Fitting a nanobody to a DUF6916 domain

The chemical problem here is a mixed surface. Our target, a DUF6916 domain-containing protein from Sphingomonas, offers a patch of strands and loops where greasy side chains lie among charged ones. A binder has to cover the former without leaving the latter stranded from water. Every structure and outcome that follows is a prediction from computer models of the interface, with nothing measured.

Here is the target: MTALCLSDFAAGTIYDVSGGDAAYPLTLHKAQALSDSGREGGSFRLEFLGPGEPVLPQGTYRFTRGGEDGHEIFIVPVAREADNIRYEAVFY

And here is the starting nanobody: QVQLVESGGGLVQPGGRLRLSCAASGFTSSFVVLQWYRQSPGTERELVAAINFDLDVTDYGDSVKGRFTISRDNAKTTVYLEMNSLKPEDTATYYCSAREPLNRYWGRGTQVTVSS

Predicted structure:
Amino acid sequence: MTALCLSDFAAGTIYDVSGGDAAYPLTLHKAQALSDSGREGGSFRLEFLGPGEPVLPQGTYRFTRGGEDGHEIFIVPVAREADNIRYEAVFY
Amino acid sequence: QVQLVESGGGLVQPGGRLRLSCAASGFTSSFVVLQWYRQSPGTERELVAAINFDLDVTDYGDSVKGRFTISRDNAKTTVYLEMNSLKPEDTATYYCSAREPLNRYWGRGTQVTVSS
């Protein structure tokens, strides 16, 4: 398996996010390079916006786009912004 | 109850244009993503285009980027798919889909056929 890298992600992408029986819409809001940590694939963070409720608990979810093969990404809810929840994934 | 009604499908020659409409109603959430999917016989449904109403963000499948445009009528909950430079491989049933938290809804589909 190839390590995920920043170029695998484009802001504005709308994902179906699943970690059980339900699918949940998250939109990639930011993809940002971080200082090099030595990680294969580079160091970066992703910021997703999703519905205000329900809030997804932190954990690893499968992110798919339009039925394509997905990625397993660990996310953490980090803020409520108006009617949205902001989630963060850090690859460091 | 959420209702999605597609229209605008038909037969068109290669290089032609079509505009699909999806009339959407009945949502109970403010966070709604409207999508167009398509499916040819024997294949899986493929994402064509998506629009997030709340964030005003659009997304497109790689095979249609630059040729198709998704938009909406802000005064109404109607979503459009402008299809330009149509090719035989665009032949499919096109479905309007809506995403709310934890729920996905599908329309009945409209047929698009691109053939001489």

Numbering runs sequentially along each chain, with no antibody scheme. Replacements are always in the binder, and each mutant is built on the best design so far, the reference. We begin with a design that the model cannot place confidently on the target.

In the mutant with leucine 55 to lysine in CDR2 and leucine 102 to serine in CDR3, the predicted interaction is weakened. Both replacements trade a hydrophobic side chain for a polar one, but neither design docks reliably, so contacts cannot explain the result.

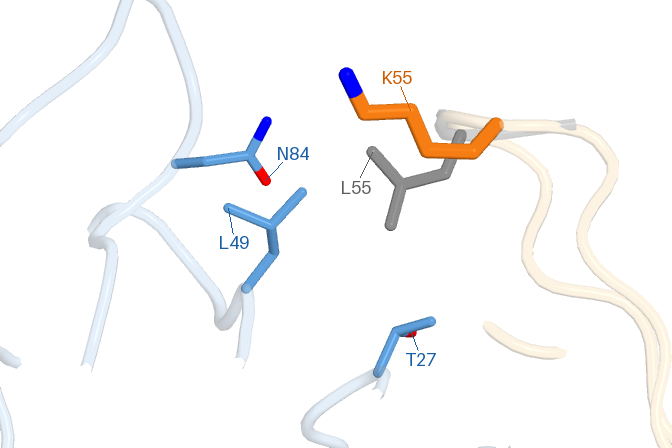
Leucine 55 to lysine with target Thr27, Leu49 and Asn84; close-ups show the old side chain gray, the new one orange and target residues blue. Each close-up shows one of several predicted models, with close polar atoms joined by dashes; a bond that most other predictions lack is treated as absent in the text.

Take aspartate 59 to threonine in CDR2, with proline 101 to isoleucine in CDR3: probably looser than the reference, says the model. A charge and a backbone constraint go together, and again there is no trustworthy pose to read.

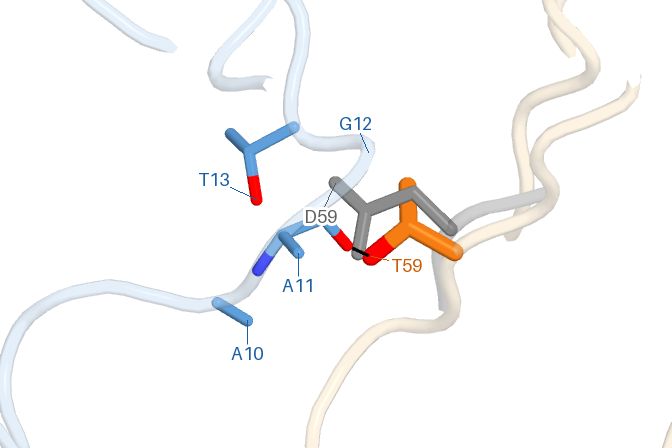
Aspartate 59 to threonine with target Ala10, Ala11, Gly12 and Thr13, the old binder laid onto the new pose.

Judged against the reference, alanine 50 to valine in CDR2, with leucine 102 to proline, confers diminished predicted binding. Proline removes a backbone hydrogen-bond donor, but with the placement still uncertain we cannot blame either replacement.

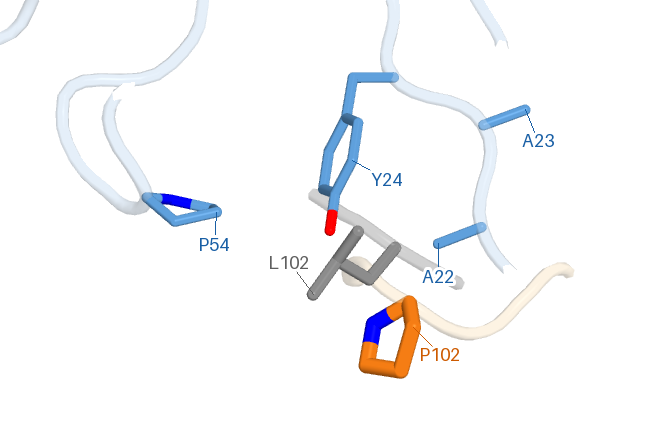
Leucine 102 to proline with target Ala22, Ala23, Tyr24 and Pro54.

With arginine 99 to tyrosine in CDR3, the predicted interaction is strengthened. A credible pose now emerges. The tyrosine lies against target Ala23, Tyr24 and Pro25 and hydrogen-bonds to target Asp16. A flat ring tipped with a hydroxyl plausibly suits this meeting of nonpolar surface and carboxylate. Tyr99 enters the reference.

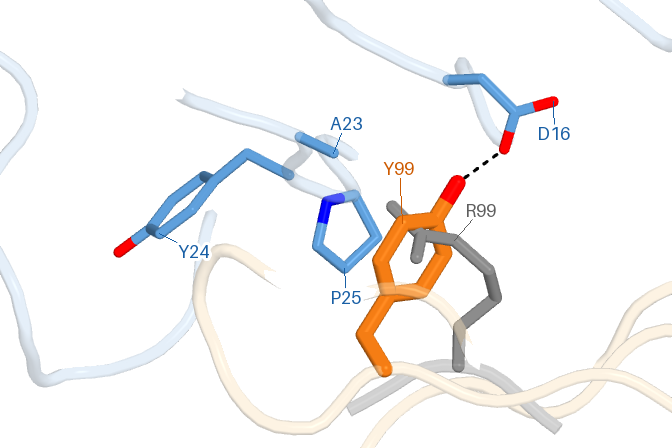
Arginine 99 to tyrosine with target Asp16, Ala23, Tyr24 and Pro25.

Consider aspartate 59 to glutamate: likely a looser binder in the model. The aspartate rests on target Ile14, hydrogen-bonds to its backbone and forms a salt bridge with target Arg65. Glutamate keeps both polar interactions but shifts its packing to target Thr13 and Arg65, while binder Leu47 loses contact with that arginine. The extra length seems to fit less well.

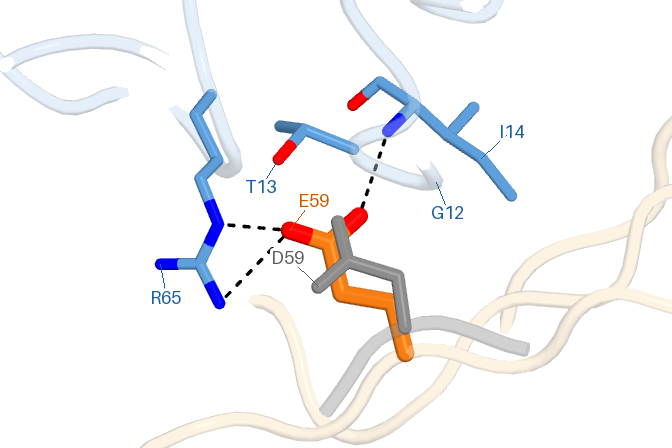
Aspartate 59 to glutamate with target Gly12, Thr13, Ile14 and Arg65.

Compared with the reference, isoleucine 51 to phenylalanine in CDR2, aspartate 59 to alanine and arginine 104 to lysine in CDR3 confer greatly diminished predicted binding. The pose becomes unreliable. Ile51 only grazes target Ile14, but alanine cannot reproduce the polar bonds of Asp59, and lysine may be an imperfect substitute in the salt bridge from Arg104 to target Asp16. These effects cannot be separated.

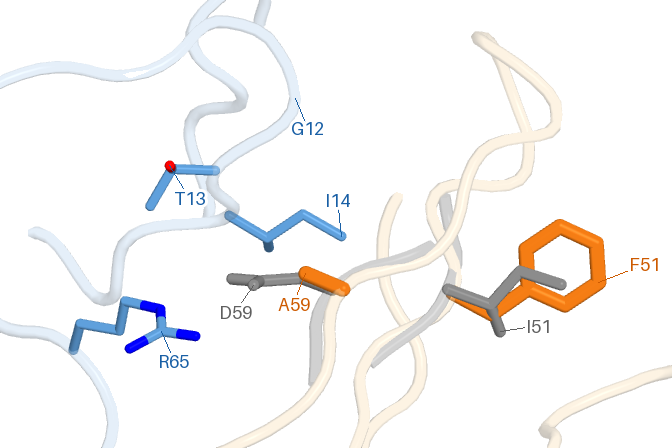
Aspartate 59 to alanine and isoleucine 51 to phenylalanine with target Gly12, Thr13, Ile14 and Arg65, the mutant laid onto the earlier pose.

In the CDR2 mutant with asparagine 52 to aspartate, leucine 55 to phenylalanine and aspartate 59 to valine, the predicted interaction is greatly weakened. In the reference, Asn52 hydrogen-bonds to target Thr27, and Leu55 sits against target Thr27 and Leu49. Altering both while making position 59 nonpolar leaves no dependable pose, and any of the three could be responsible.

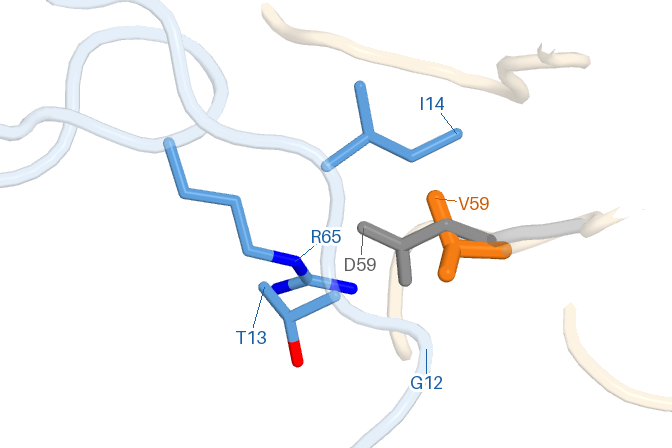
Aspartate 59 to valine with target Gly12, Thr13, Ile14 and Arg65, the mutant laid onto the earlier pose.

Now asparagine 52 to methionine alone: the model expects a looser complex. Docking again becomes uncertain. Methionine lacks the amide that engages target Thr27, which suggests this hydrogen bond helps seat CDR2.

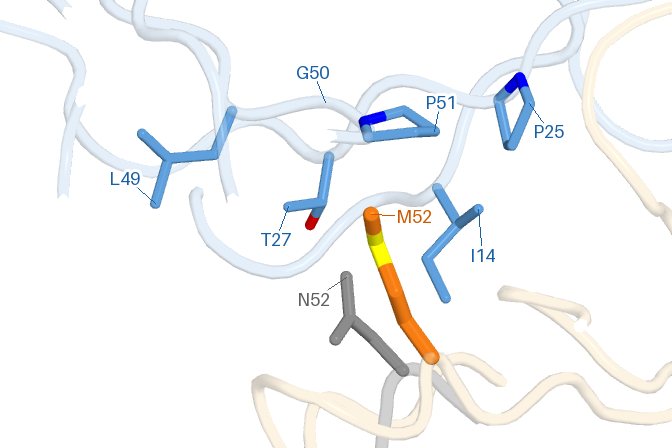
Asparagine 52 to methionine with target Ile14, Pro25, Thr27, Leu49, Gly50 and Pro51.

Against the reference, tyrosine 99 to valine confers diminished predicted binding. Valine still touches target Ala23 and Pro25, but gives up target Tyr24 and the hydrogen bond to Asp16. Binder Gln35 and Tyr37 also lose their bonds to that aspartate, and binder Leu47 leaves target Arg65. New packing by binder Pro101 on target Tyr24 and Pro51 apparently fails to compensate.

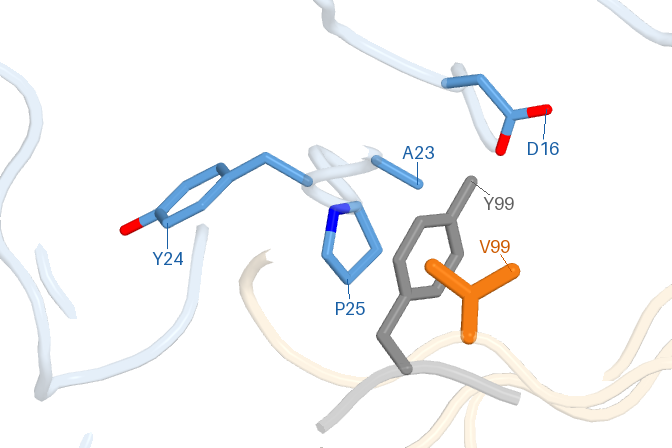
Tyrosine 99 to valine with target Asp16, Ala23, Tyr24 and Pro25.

With arginine 104 to serine, the predicted interaction is sharply weakened. Serine is too short and lacks the charge to replace the salt bridge with target Asp16, and no convincing pose remains. Since this replacement comes alone, we can reasonably infer that the ion pair is an anchor.

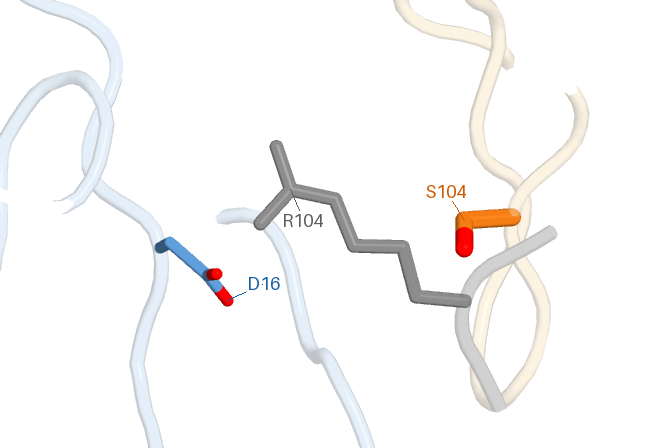
Arginine 104 to serine with target Asp16.

Take isoleucine 51 to phenylalanine, aspartate 54 to glutamate in CDR2, and tyrosine 99 to serine: probably indistinguishable from the reference in the model. Position 51 stays peripheral, Glu54 approaches the like charge of target Asp83, and Ser99 only brushes target Asp16 and Pro25. Binder Gln35 and Tyr37 release Asp16, and binder Leu102 leaves target Tyr24. Fresh packing by binder Phe31 on target Pro25, Leu49 and Gly50 may offset these losses, so the tyrosine is not indispensable in every setting. We keep the reference.

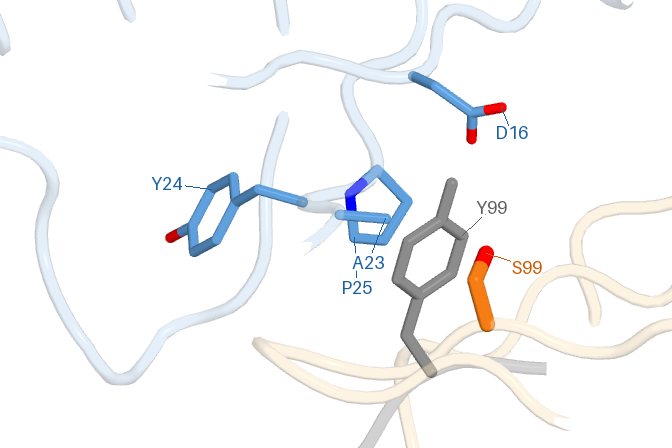
Tyrosine 99 to serine with target Asp16, Ala23, Tyr24 and Pro25.

Judged against the reference, aspartate 54 to glycine confers essentially no change in predicted binding. The aspartate only skims target Asp83 and Asn84, and glycine makes no lasting contact. Binder Val33 slips off target Ile14 without evident cost, and the reference stays.

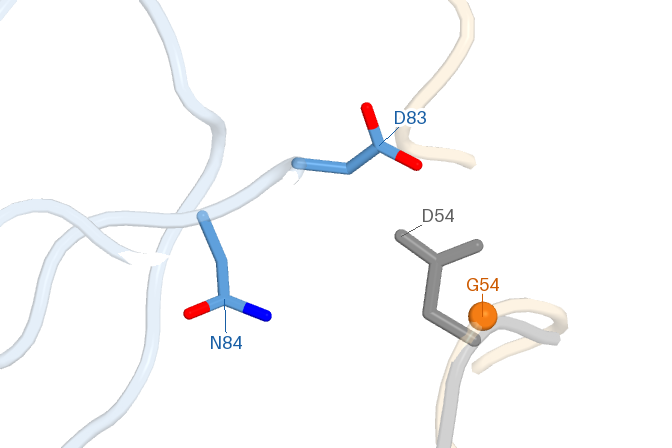
Aspartate 54 to glycine with target Asp83 and Asn84.

In the CDR2 mutant with threonine 58 to histidine and aspartate 59 to tryptophan, the predicted interaction is greatly weakened. The model can no longer settle on a placement. Thr58 hardly reaches target Gly12, so the likelier cause, though it is not isolated, is a bulky indole where a small polar group meets the backbone of target Ile14.

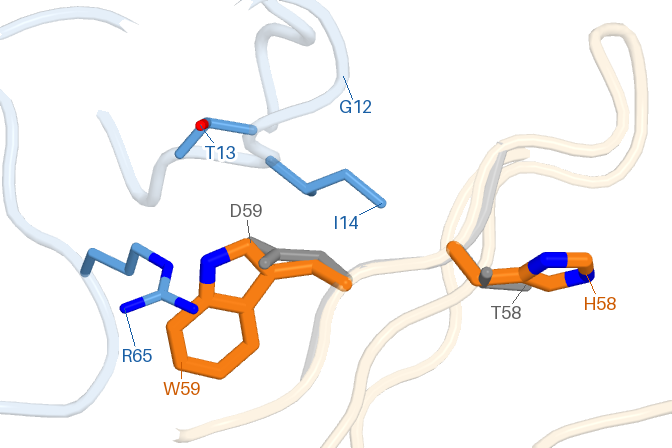
Aspartate 59 to tryptophan and threonine 58 to histidine with target Gly12, Thr13, Ile14 and Arg65, the mutant laid onto the earlier pose.

Consider proline 101 to glycine with leucine 102 to phenylalanine: the model expects a much tighter complex. Leu102 contacts target Ala22, Tyr24 and Pro54, with a main-chain hydrogen bond to Ala23. Phenylalanine keeps all this and extends to target Val55, Leu56 and Pro57. Glycine surrenders most of the proline's contact with target Pro54, but its flexibility may help the ring settle into this hydrophobic patch. The credit belongs to the pair, and both join the reference.

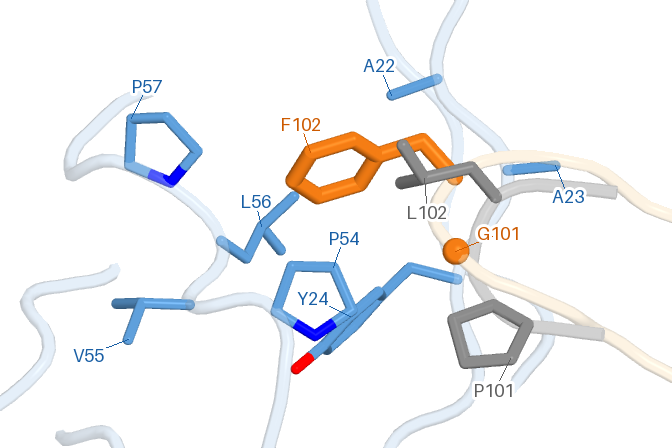
Leucine 102 to phenylalanine and proline 101 to glycine with target Ala22, Ala23, Tyr24, Pro54, Val55, Leu56 and Pro57.

Relative to this reference, serine 29 to valine in CDR1 confers about the same predicted binding. A hydrogen bond to target Glu53 becomes a glancing contact, and binder Val57 leaves target Ile14. That bond appears to be worth little, perhaps because water competes for it. Serine stays.

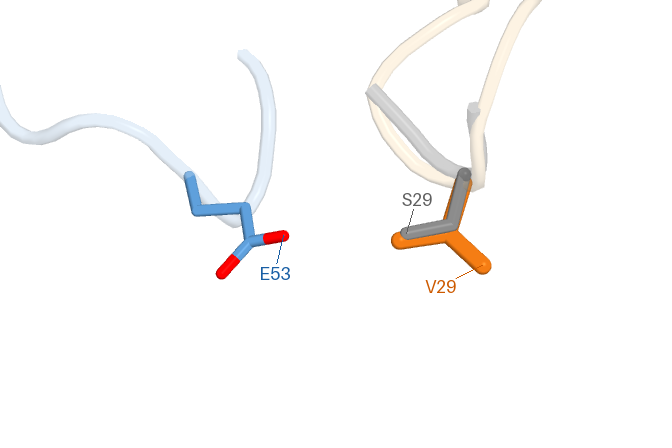
Serine 29 to valine with target Glu53.

In the CDR2 mutant with phenylalanine 53 to leucine, aspartate 54 to isoleucine and aspartate 59 to asparagine, the predicted interaction is strengthened. Position 53 has no persistent target contact either way, and position 54 still grazes target Asp83, now without a like charge. Asn59 gives up the salt bridge to target Arg65, but hydrogen-bonds to the backbone of target Gly12 and Ile14 and lies against Thr13 and Ile14. Binder Ala50 and Val57 lose their packing on Ile14. An amide both donates and accepts hydrogen bonds, so it may suit this strand edge, although its contribution is not isolated. All three replacements are kept.

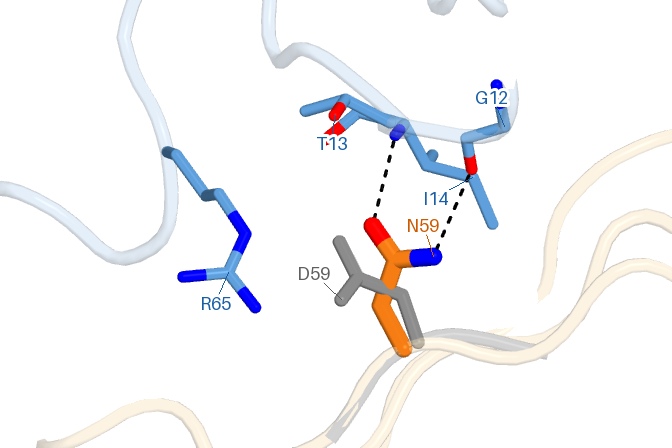
Aspartate 59 to asparagine with target Gly12, Thr13, Ile14 and Arg65.

That mutant is the best design overall, confidently docked and predicted to bind far better than the start. It carries Leu53, Ile54, Asn59, Tyr99, Gly101 and Phe102.

Its sequence is: QVQLVESGGGLVQPGGRLRLSCAASGFTSSFVVLQWYRQSPGTERELVAAINLILDVTNYGDSVKGRFTISRDNAKTTVYLEMNSLKPEDTATYYCSAYEGFNRYWGRGTQVTVSS

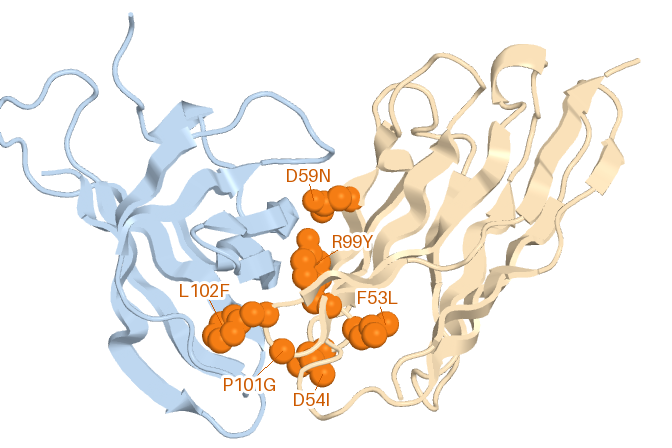
The whole final complex, target pale blue and binder pale orange, with side chains that differ from the start as orange spheres.

So what does this target want? The predictions favor surrounding its Asp16 with a salt bridge from binder Arg104 and hydrogen bonds from binder Gln35, Tyr37 and Tyr99, whose ring also covers target Ala23 through Pro25. They favor phenylalanine at binder position 102, paired with glycine at 101, to fill the hydrophobic patch around target Tyr24 and Pro54 through Leu56.

In CDR2, they favor Asn52 facing target Thr27, with Leu55 retained beside it, and a short polar side chain at 59, asparagine or aspartate, for the target strand around Ile14. Binder positions 29 and 54 look tolerant. The predictions argue against removing the charge at 104, putting methionine at 52 or valine at 99, and lengthening 59. Nonpolar or bulky residues at 59 also look risky, though they were tried only alongside other replacements.